Interviewer: A glutamate sits on a helix of our target, the transcriptional repressor NrdR from Lachnospiraceae, with greasy side chains nearby. The binder is a nanobody, numbered sequentially along its chain.

The target sequence: MCGKRFTTYEKVETIPLIIIKKDNNREQYNRKKIENGVLRACYKRPVSADAIQKTVDAIETKIFSLEAKEIPSSTIGEIVMEEMKSLDEVAYVRFASVYREFKDVNTFMDELKKILDN

The starting nanobody: QVQLQESGGGLEQAGDSLRLSCAASGLKLSLFGFGWFRQAPGKEREFVAYISSDDGSTYYTNSVKGRFTISRDNAKNTVYLQMNSLKPEDTAVYYCARAFPISPRSGKFYVAYWGQGTQVTVSS

Here is the predicted structure of the unmutated complex.
Amino acid sequence: MCGKRFTTYEKVETIPLIIIKKDNNREQYNRKKIENGVLRACYKRPVSADAIQKTVDAIETKIFSLEAKEIPSSTIGEIVMEEMKSLDEVAYVRFASVYREFKDVNTFMDELKKILDN
Amino acid sequence: QVQLQESGGGLEQAGDSLRLSCAASGLKLSLFGFGWFRQAPGKEREFVAYISSDDGSTYYTNSVKGRFTISRDNAKNTVYLQMNSLKPEDTAVYYCARAFPISPRSGKFYVAYWGQGTQVTVSS
Repeated sequence: MCGKRFTTYEKVETIPLIIIKKDNNREQYNRKKIENGVLRACYKRPVSADAIQKTVDAIETKIFSLEAKEIPSSTIGEIVMEEMKSLDEVAYVRFASVYREFKDVNTFMDELKKILDN
Repeated sequence: QVQLQESGGGLEQAGDSLRLSCAASGLKLSLFGFGWFRQAPGKEREFVAYISSDDGSTYYTNSVKGRFTISRDNAKNTVYLQMNSLKPEDTAVYYCARAFPISPRSGKFYVAYWGQGTQVTVSS
């Protein structure tokens, strides 16, 4: 099974996953928001597109391994930060510093560009 | 390589107090949620207390509410469990855990890393 993912994509999600935000509003899981956040944290870092995609895949795999239909957004943020540490230490520090102030993955991803572009 | 090391367990009398400590390495306490779980002889491991990374919210199983307090010291990268008014039924191995909340009000967590455990024994 290992080594075959480049020729066949396996999606591990079997049911829609709902993200519970801090204000109790609900949002459907969106891989692209996570991908964009990781990409922005890696701005000007020596990290390949392939490494970024593998990291996003690992994040997604961990999220769905929880086998839950609803997950707090803070749980997703913590998983992203854990995986970012393995990808690039500087990108991890950038992400973690910004995440500490927002504590909501969706809000964090939306605001990340403003902070890192300064 | 996340490592969690509990300390502070021991033998106490009912009504006494005890403070457990959990020193974490490989993860920053300020960014990740942590909890305490316990396993009494012949029983499954059960949730005791959790402290959230996002706003410091705390959650407790009903049998310890008002008696136990979870806290953290980010500078020492350490999580604490203050156990007051101990009862014989609190006798268990206590585990520090790096945990992701799924439904914290109902005590449902996914545990990423377990500590080695520390024995707490409360005699009547």

How do they meet?

Designer: Every structure and outcome here is a computed prediction, with no experiment behind it. That glutamate, Glu78, forms a salt bridge with the binder's Arg98 and hydrogen bonds with its Ser53 and Gly33 backbone. The binder's Phe32 rests against the target's Glu78 and Met81, and its Phe100 against Thr75, Glu78 and Ile79. We compare each variant with the template, the best design so far.

Interviewer: After F32E/D54A/F100H/I102D, is predicted binding more or less avid?

Designer: Less avid, it seems, and the binder has no reliable placement. Both contacting phenylalanines become polar, and the new Glu32 would face the target's Glu78. Lost nonpolar contact and charge repulsion are plausible, though no mutation is isolated.

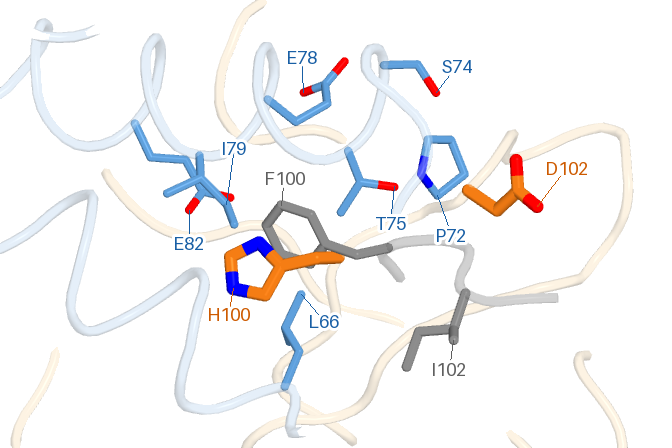
F100H and I102D near the target's Pro72, Thr75 and Glu78, with old side chains gray, new ones orange and target residues blue. Only one of the repeated predictions is pictured each time, with dashes for its possible hydrogen bonds; only those that persist from model to model count as bonds in the text.

Interviewer: Is G33R/Y110D expected to bind worse?

Designer: Yes, worse, with an uncertain pose. Arginine may crowd the spot where the binder's Gly33 backbone meets Glu78. In CDR3, aspartate removes the ring lying against the target's Lys62 and Leu66.

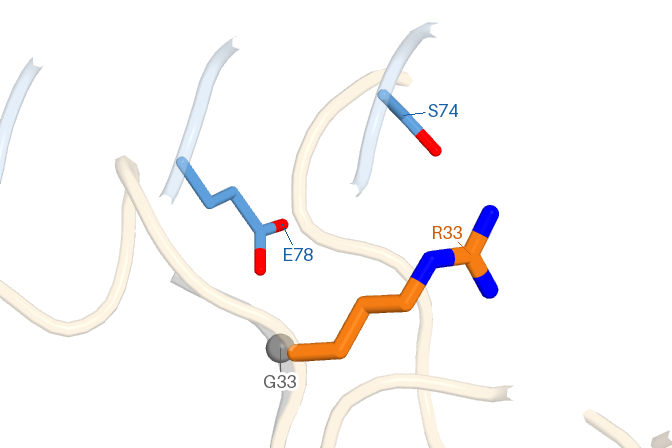
G33R laid onto the earlier pose, beside the target's Ser74 and Glu78.

Interviewer: Would swapping the template for D54W/F100N improve our hit?

Designer: No, a predicted setback, without a dependable pose. The binder's Asp54 only grazes the target's Lys22, Ser74 and Lys103, and tryptophan adds considerable bulk there. Small, polar Asn100 probably cannot replace phenylalanine against the target's helix.

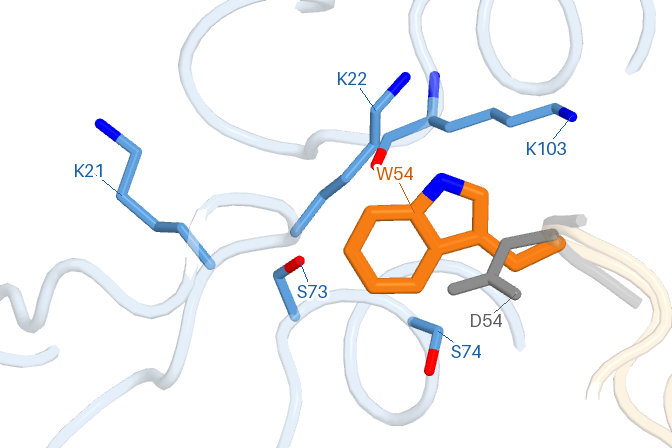
D54W near the target's Lys22, Ser74 and Lys103.

Interviewer: What does S52V/F100Y do to avidity?

Designer: Predicted binding is far stronger, so this becomes the template. The binder's Tyr100 keeps phenylalanine's contacts and adds a hydrogen bond to the target's Glu82, which its hydroxyl suits. Position 52 makes no steady contact before or after, so tyrosine is the likelier cause.

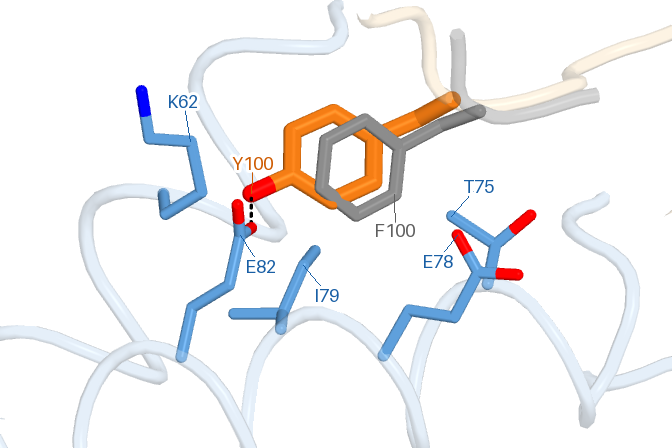
F100Y among the target's Thr75, Glu78, Ile79 and Glu82.

Interviewer: Is G33A/R98L/I102S going to bind worse?

Designer: Yes, far worse in the prediction, and the pose is unresolved. The binder's Arg98 pairs with both Glu78 and Glu82 in the template, which uncharged leucine cannot do. Ala33 adds bulk beside Glu78, and Ser102 shortens a side chain that skims the target's Leu66 and Pro72. Any could contribute.

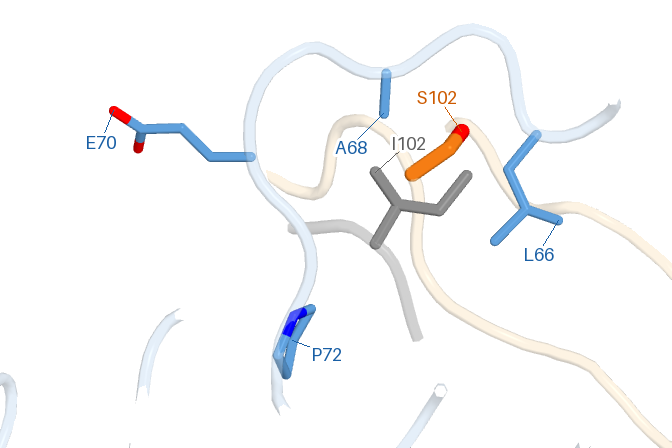
I102S laid onto the earlier pose, near the target's Leu66, Ala68 and Pro72.

Interviewer: Would Y50E/Y100N/P101L give us a better hit?

Designer: No, a large computed setback, with no trustworthy pose. Asn100 gives up the ring and the hydroxyl that reaches the target's Glu82, while Glu50 puts an acid near Glu78. Leu101 replaces a proline whose backbone bonds to the target's Thr75, and its own effect is hidden here.

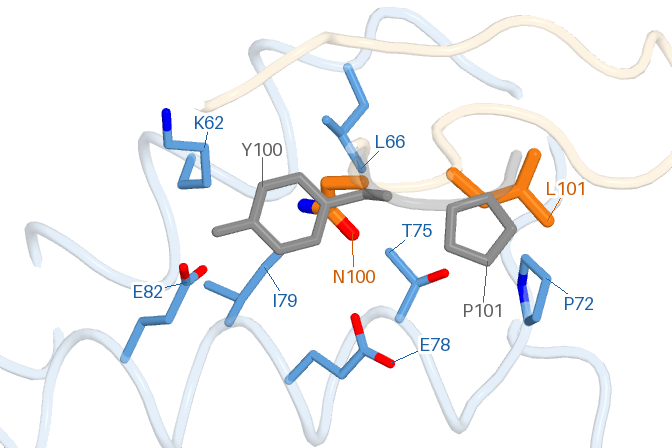
Y100N and P101L laid onto the earlier pose, near the target's Pro72, Thr75 and Glu82.

Interviewer: With P101L/Y110K, is binding more or less avid?

Designer: More avid, the prediction says, and both mutations carry forward. The binder's Leu101 keeps the backbone bond to Thr75 and adds nonpolar contact with the target's Pro72. Lys110 touches Leu66 as tyrosine does, presumably through its hydrocarbon stem. So leucine alone probably does not explain the previous result.

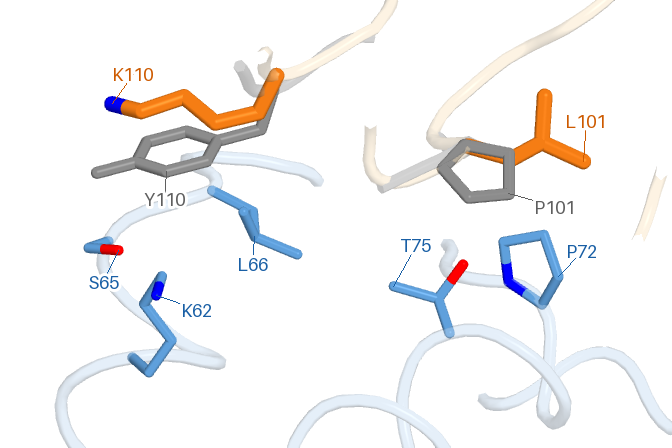
P101L and Y110K beside the target's Leu66, Pro72 and Thr75.

Interviewer: Should we expect D54I/S106E/A112L to bind worse?

Designer: No, better by prediction, making it the template. Where aspartate only brushes the surface, the binder's Ile54 settles against the target's Tyr99, Arg100 and Lys103. That ring and those long side chains offer carbon for isoleucine to cover, which may explain the gain. The binder's Glu106 has no steady partner, and its Leu112 just reaches Glu82.

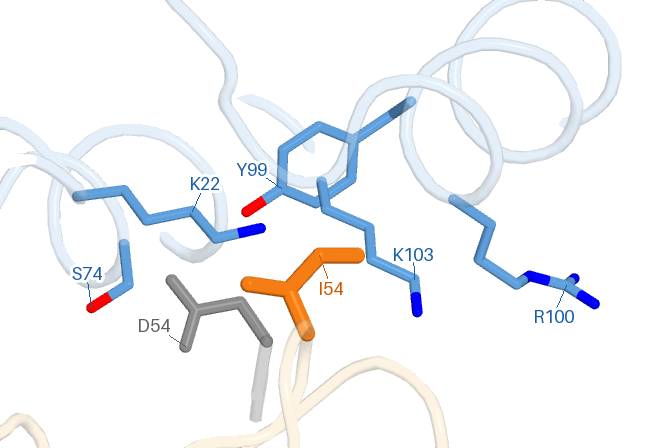
D54I beside the target's Tyr99, Arg100 and Lys103.

Interviewer: Would moving to L31Q/V52H/I54E/D55W improve our hit?

Designer: No, a large predicted setback, and the pose shifts. The binder's Leu31 lies against the target's Met81, Ala96 and Arg100, whereas Gln31 meets Lys85 instead. Glu54 loses isoleucine's contacts. His52 bonds to the target's Ser74 and Glu78, and Trp55 reaches Met81 and Arg100, but these apparently do not compensate.

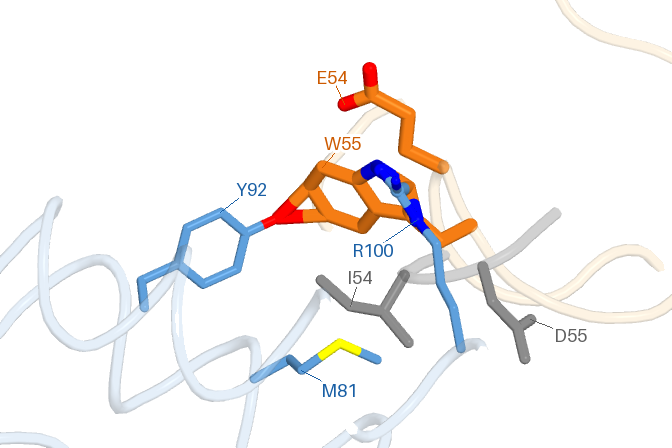
D55W and I54E near the target's Met81, Tyr92 and Arg100, with the old binder laid onto the new pose.

Interviewer: Does F34L/K108R bind more or less avidly?

Designer: Apparently neither; predicted binding looks unchanged, and the template stays. The binder's position 34 makes no steady contact either way. Arg108 keeps lysine's charge and only skirts the target's Leu66, Glu67 and Ala68.

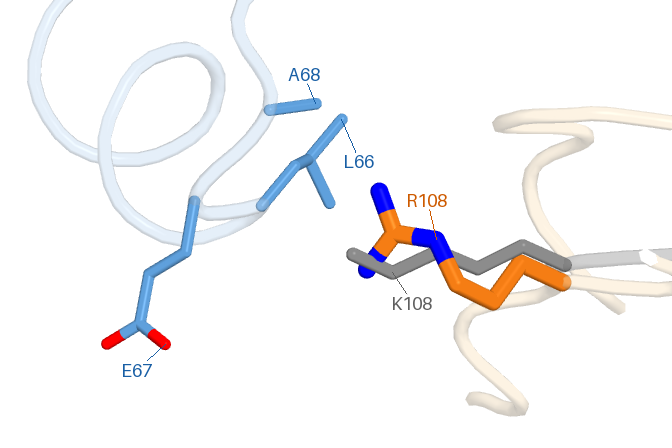
K108R near the target's Leu66, Glu67 and Ala68.

Interviewer: Is F32Y/I102Y going to bind worse?

Designer: Yes, far worse as modelled, with no convincing pose. The binder's Phe32 fits against Glu78, Met81 and Glu82, where there may be no room for a hydroxyl. Tyr102 also brings a ring where isoleucine touches the target's Leu66. Either could be responsible.

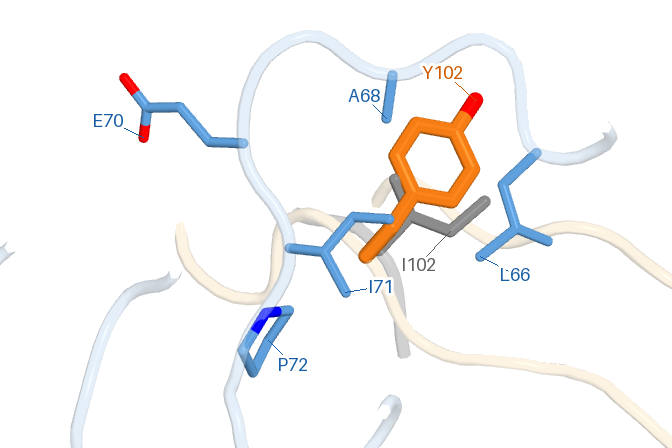
I102Y near the target's Leu66, Ala68 and Pro72.

Interviewer: Would L31G/D55T/A99V improve on the template?

Designer: No, it is predicted to fall far behind, in a shifted pose. Glycine strips away the binder's Leu31 side chain and its contacts with the target's Met81, Ala96 and Arg100. Binder positions 55 and 99 remain marginal, so I suspect the missing leucine most.

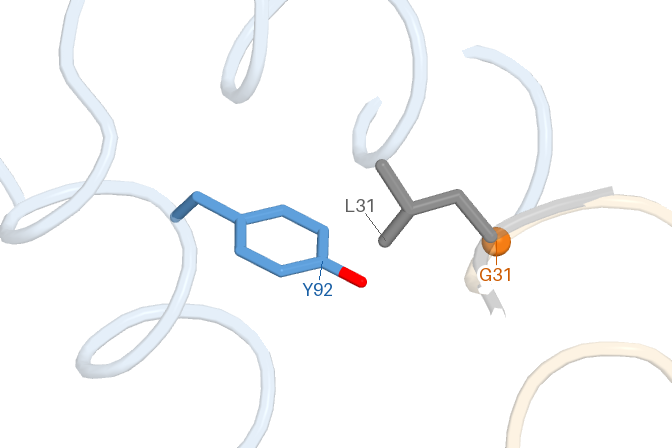
L31G near the target's Tyr92, with the old binder laid onto the new pose.

Interviewer: After K28T/S53G/P104A/R105S, does avidity rise or fall?

Designer: It is expected to rise, and this becomes the template. The binder's Lys28 sits close to the target's Arg100, so neutral threonine may relieve repulsion. Gly53 gives up serine's hydrogen bond to Glu78, which appears dispensable. Binder positions 104 and 105 have no steady contacts before or after.

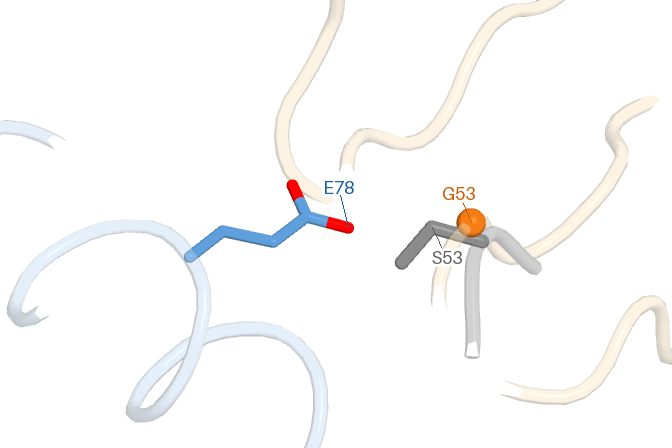
S53G beside the target's Glu78.

Interviewer: Will F32W/R98F bind worse?

Designer: Yes, far worse, according to the prediction. Phe98 forfeits the salt bridges to the target's Glu78 and Glu82. The bulkier Trp32 keeps only Glu82 among phenylalanine's partners, and the binder's Ile54 loses the target's Arg100 and Lys103. Both charge pairing and fit seem to suffer.

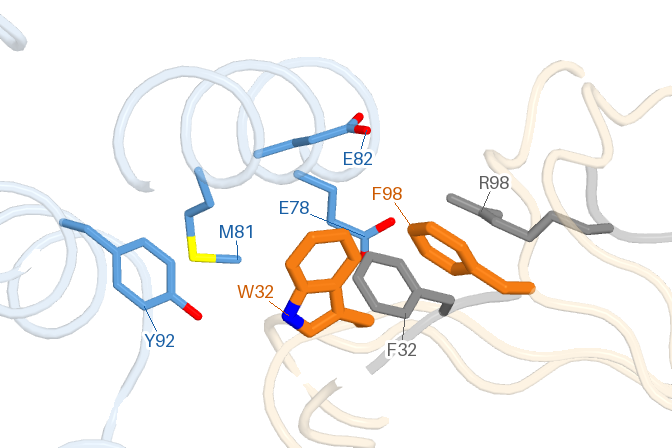
F32W and R98F among the target's Glu78, Met81, Glu82 and Tyr92.

Interviewer: Would switching to Y50W/I54L/L101F/I102F improve our hit?

Designer: No, a large predicted setback. The binder's Trp50 loses a faint contact with Glu78, and Leu54 loses the target's Lys103. Yet Phe101 keeps leucine's contacts, and Phe102 adds the target's Ala68 and Ile71 to Leu66. The contacts do not explain so large a drop.

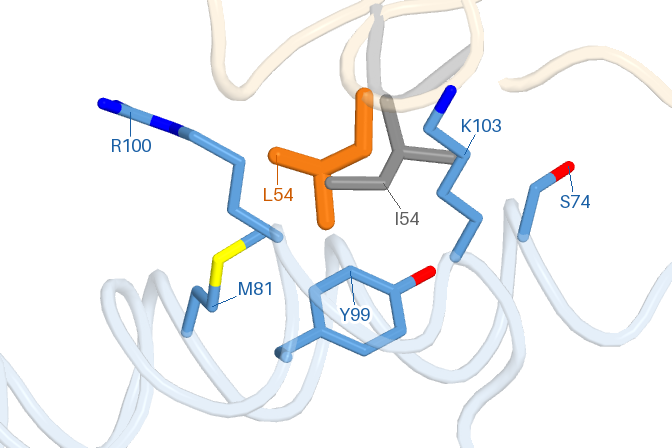
I54L beside the target's Tyr99, Arg100 and Lys103.

Interviewer: With I54G/I102V/K108R/K110Y, is binding more or less avid?

Designer: Less avid, the prediction suggests. The binder's Val102 still touches Leu66, Arg108 bonds to the backbone of the target's Leu66 and Glu67, and Tyr110 bonds to Lys62. But Gly54 abandons the target's Tyr99, Arg100 and Lys103, which probably outweighs those gains.

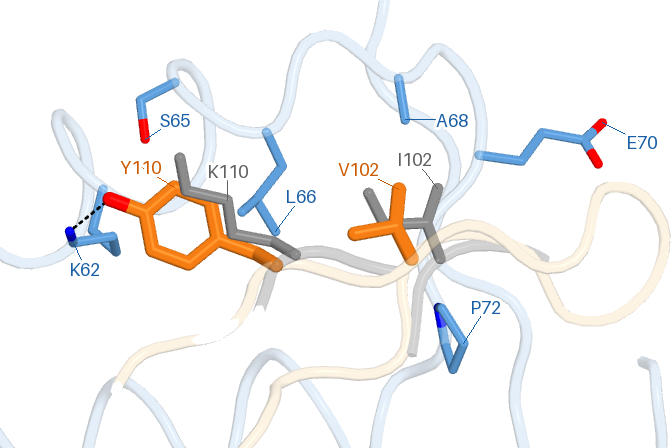
I102V and K110Y near the target's Lys62, Leu66 and Pro72.

Interviewer: Which design comes out best overall?

Designer: The one combining S52V/F100Y, P101L/Y110K, D54I/S106E/A112L and K28T/S53G/P104A/R105S. It is predicted to bind far better than the start, with a confidently modelled interface.

Its sequence: QVQLQESGGGLEQAGDSLRLSCAASGLTLSLFGFGWFRQAPGKEREFVAYIVGIDGSTYYTNSVKGRFTISRDNAKNTVYLQMNSLKPEDTAVYYCARAYLISASEGKFKVLYWGQGTQVTVSS

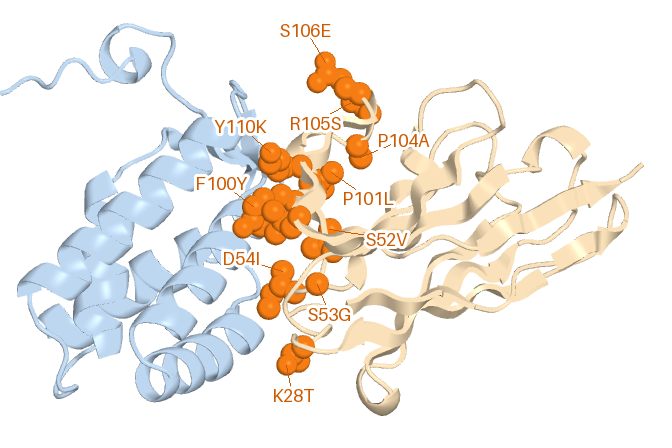
The final complex, with the target pale blue, the binder pale orange and side chains that differ from the start as orange spheres.

Interviewer: What does this target want from a binder?

Designer: The predictions favor polar partners for its Glu78 and Glu82, surrounded by well-fitted nonpolar contacts. On the binder, that means arginine at 98 for the salt bridges, tyrosine at 100 to cover the helix and bond to Glu82, and glycine at 33 for a close backbone approach to Glu78. Leu31 and Phe32 cover the target's Met81, and Ile54 covers its Tyr99, Arg100 and Lys103. The binder's Leu101 meets the target's Pro72 and Thr75, while its Ile102 and Lys110 lie against Leu66.

Since the mutations come in groups, individual roles remain inferences. The predictions argue against uncharged residues at binder position 98, small polar ones at 100, and glycine or polar replacements at 31 and 54. They also disfavor acids beside the target's Glu78, probably a positive charge near its Arg100, and larger side chains at binder positions 32, 33 and 102.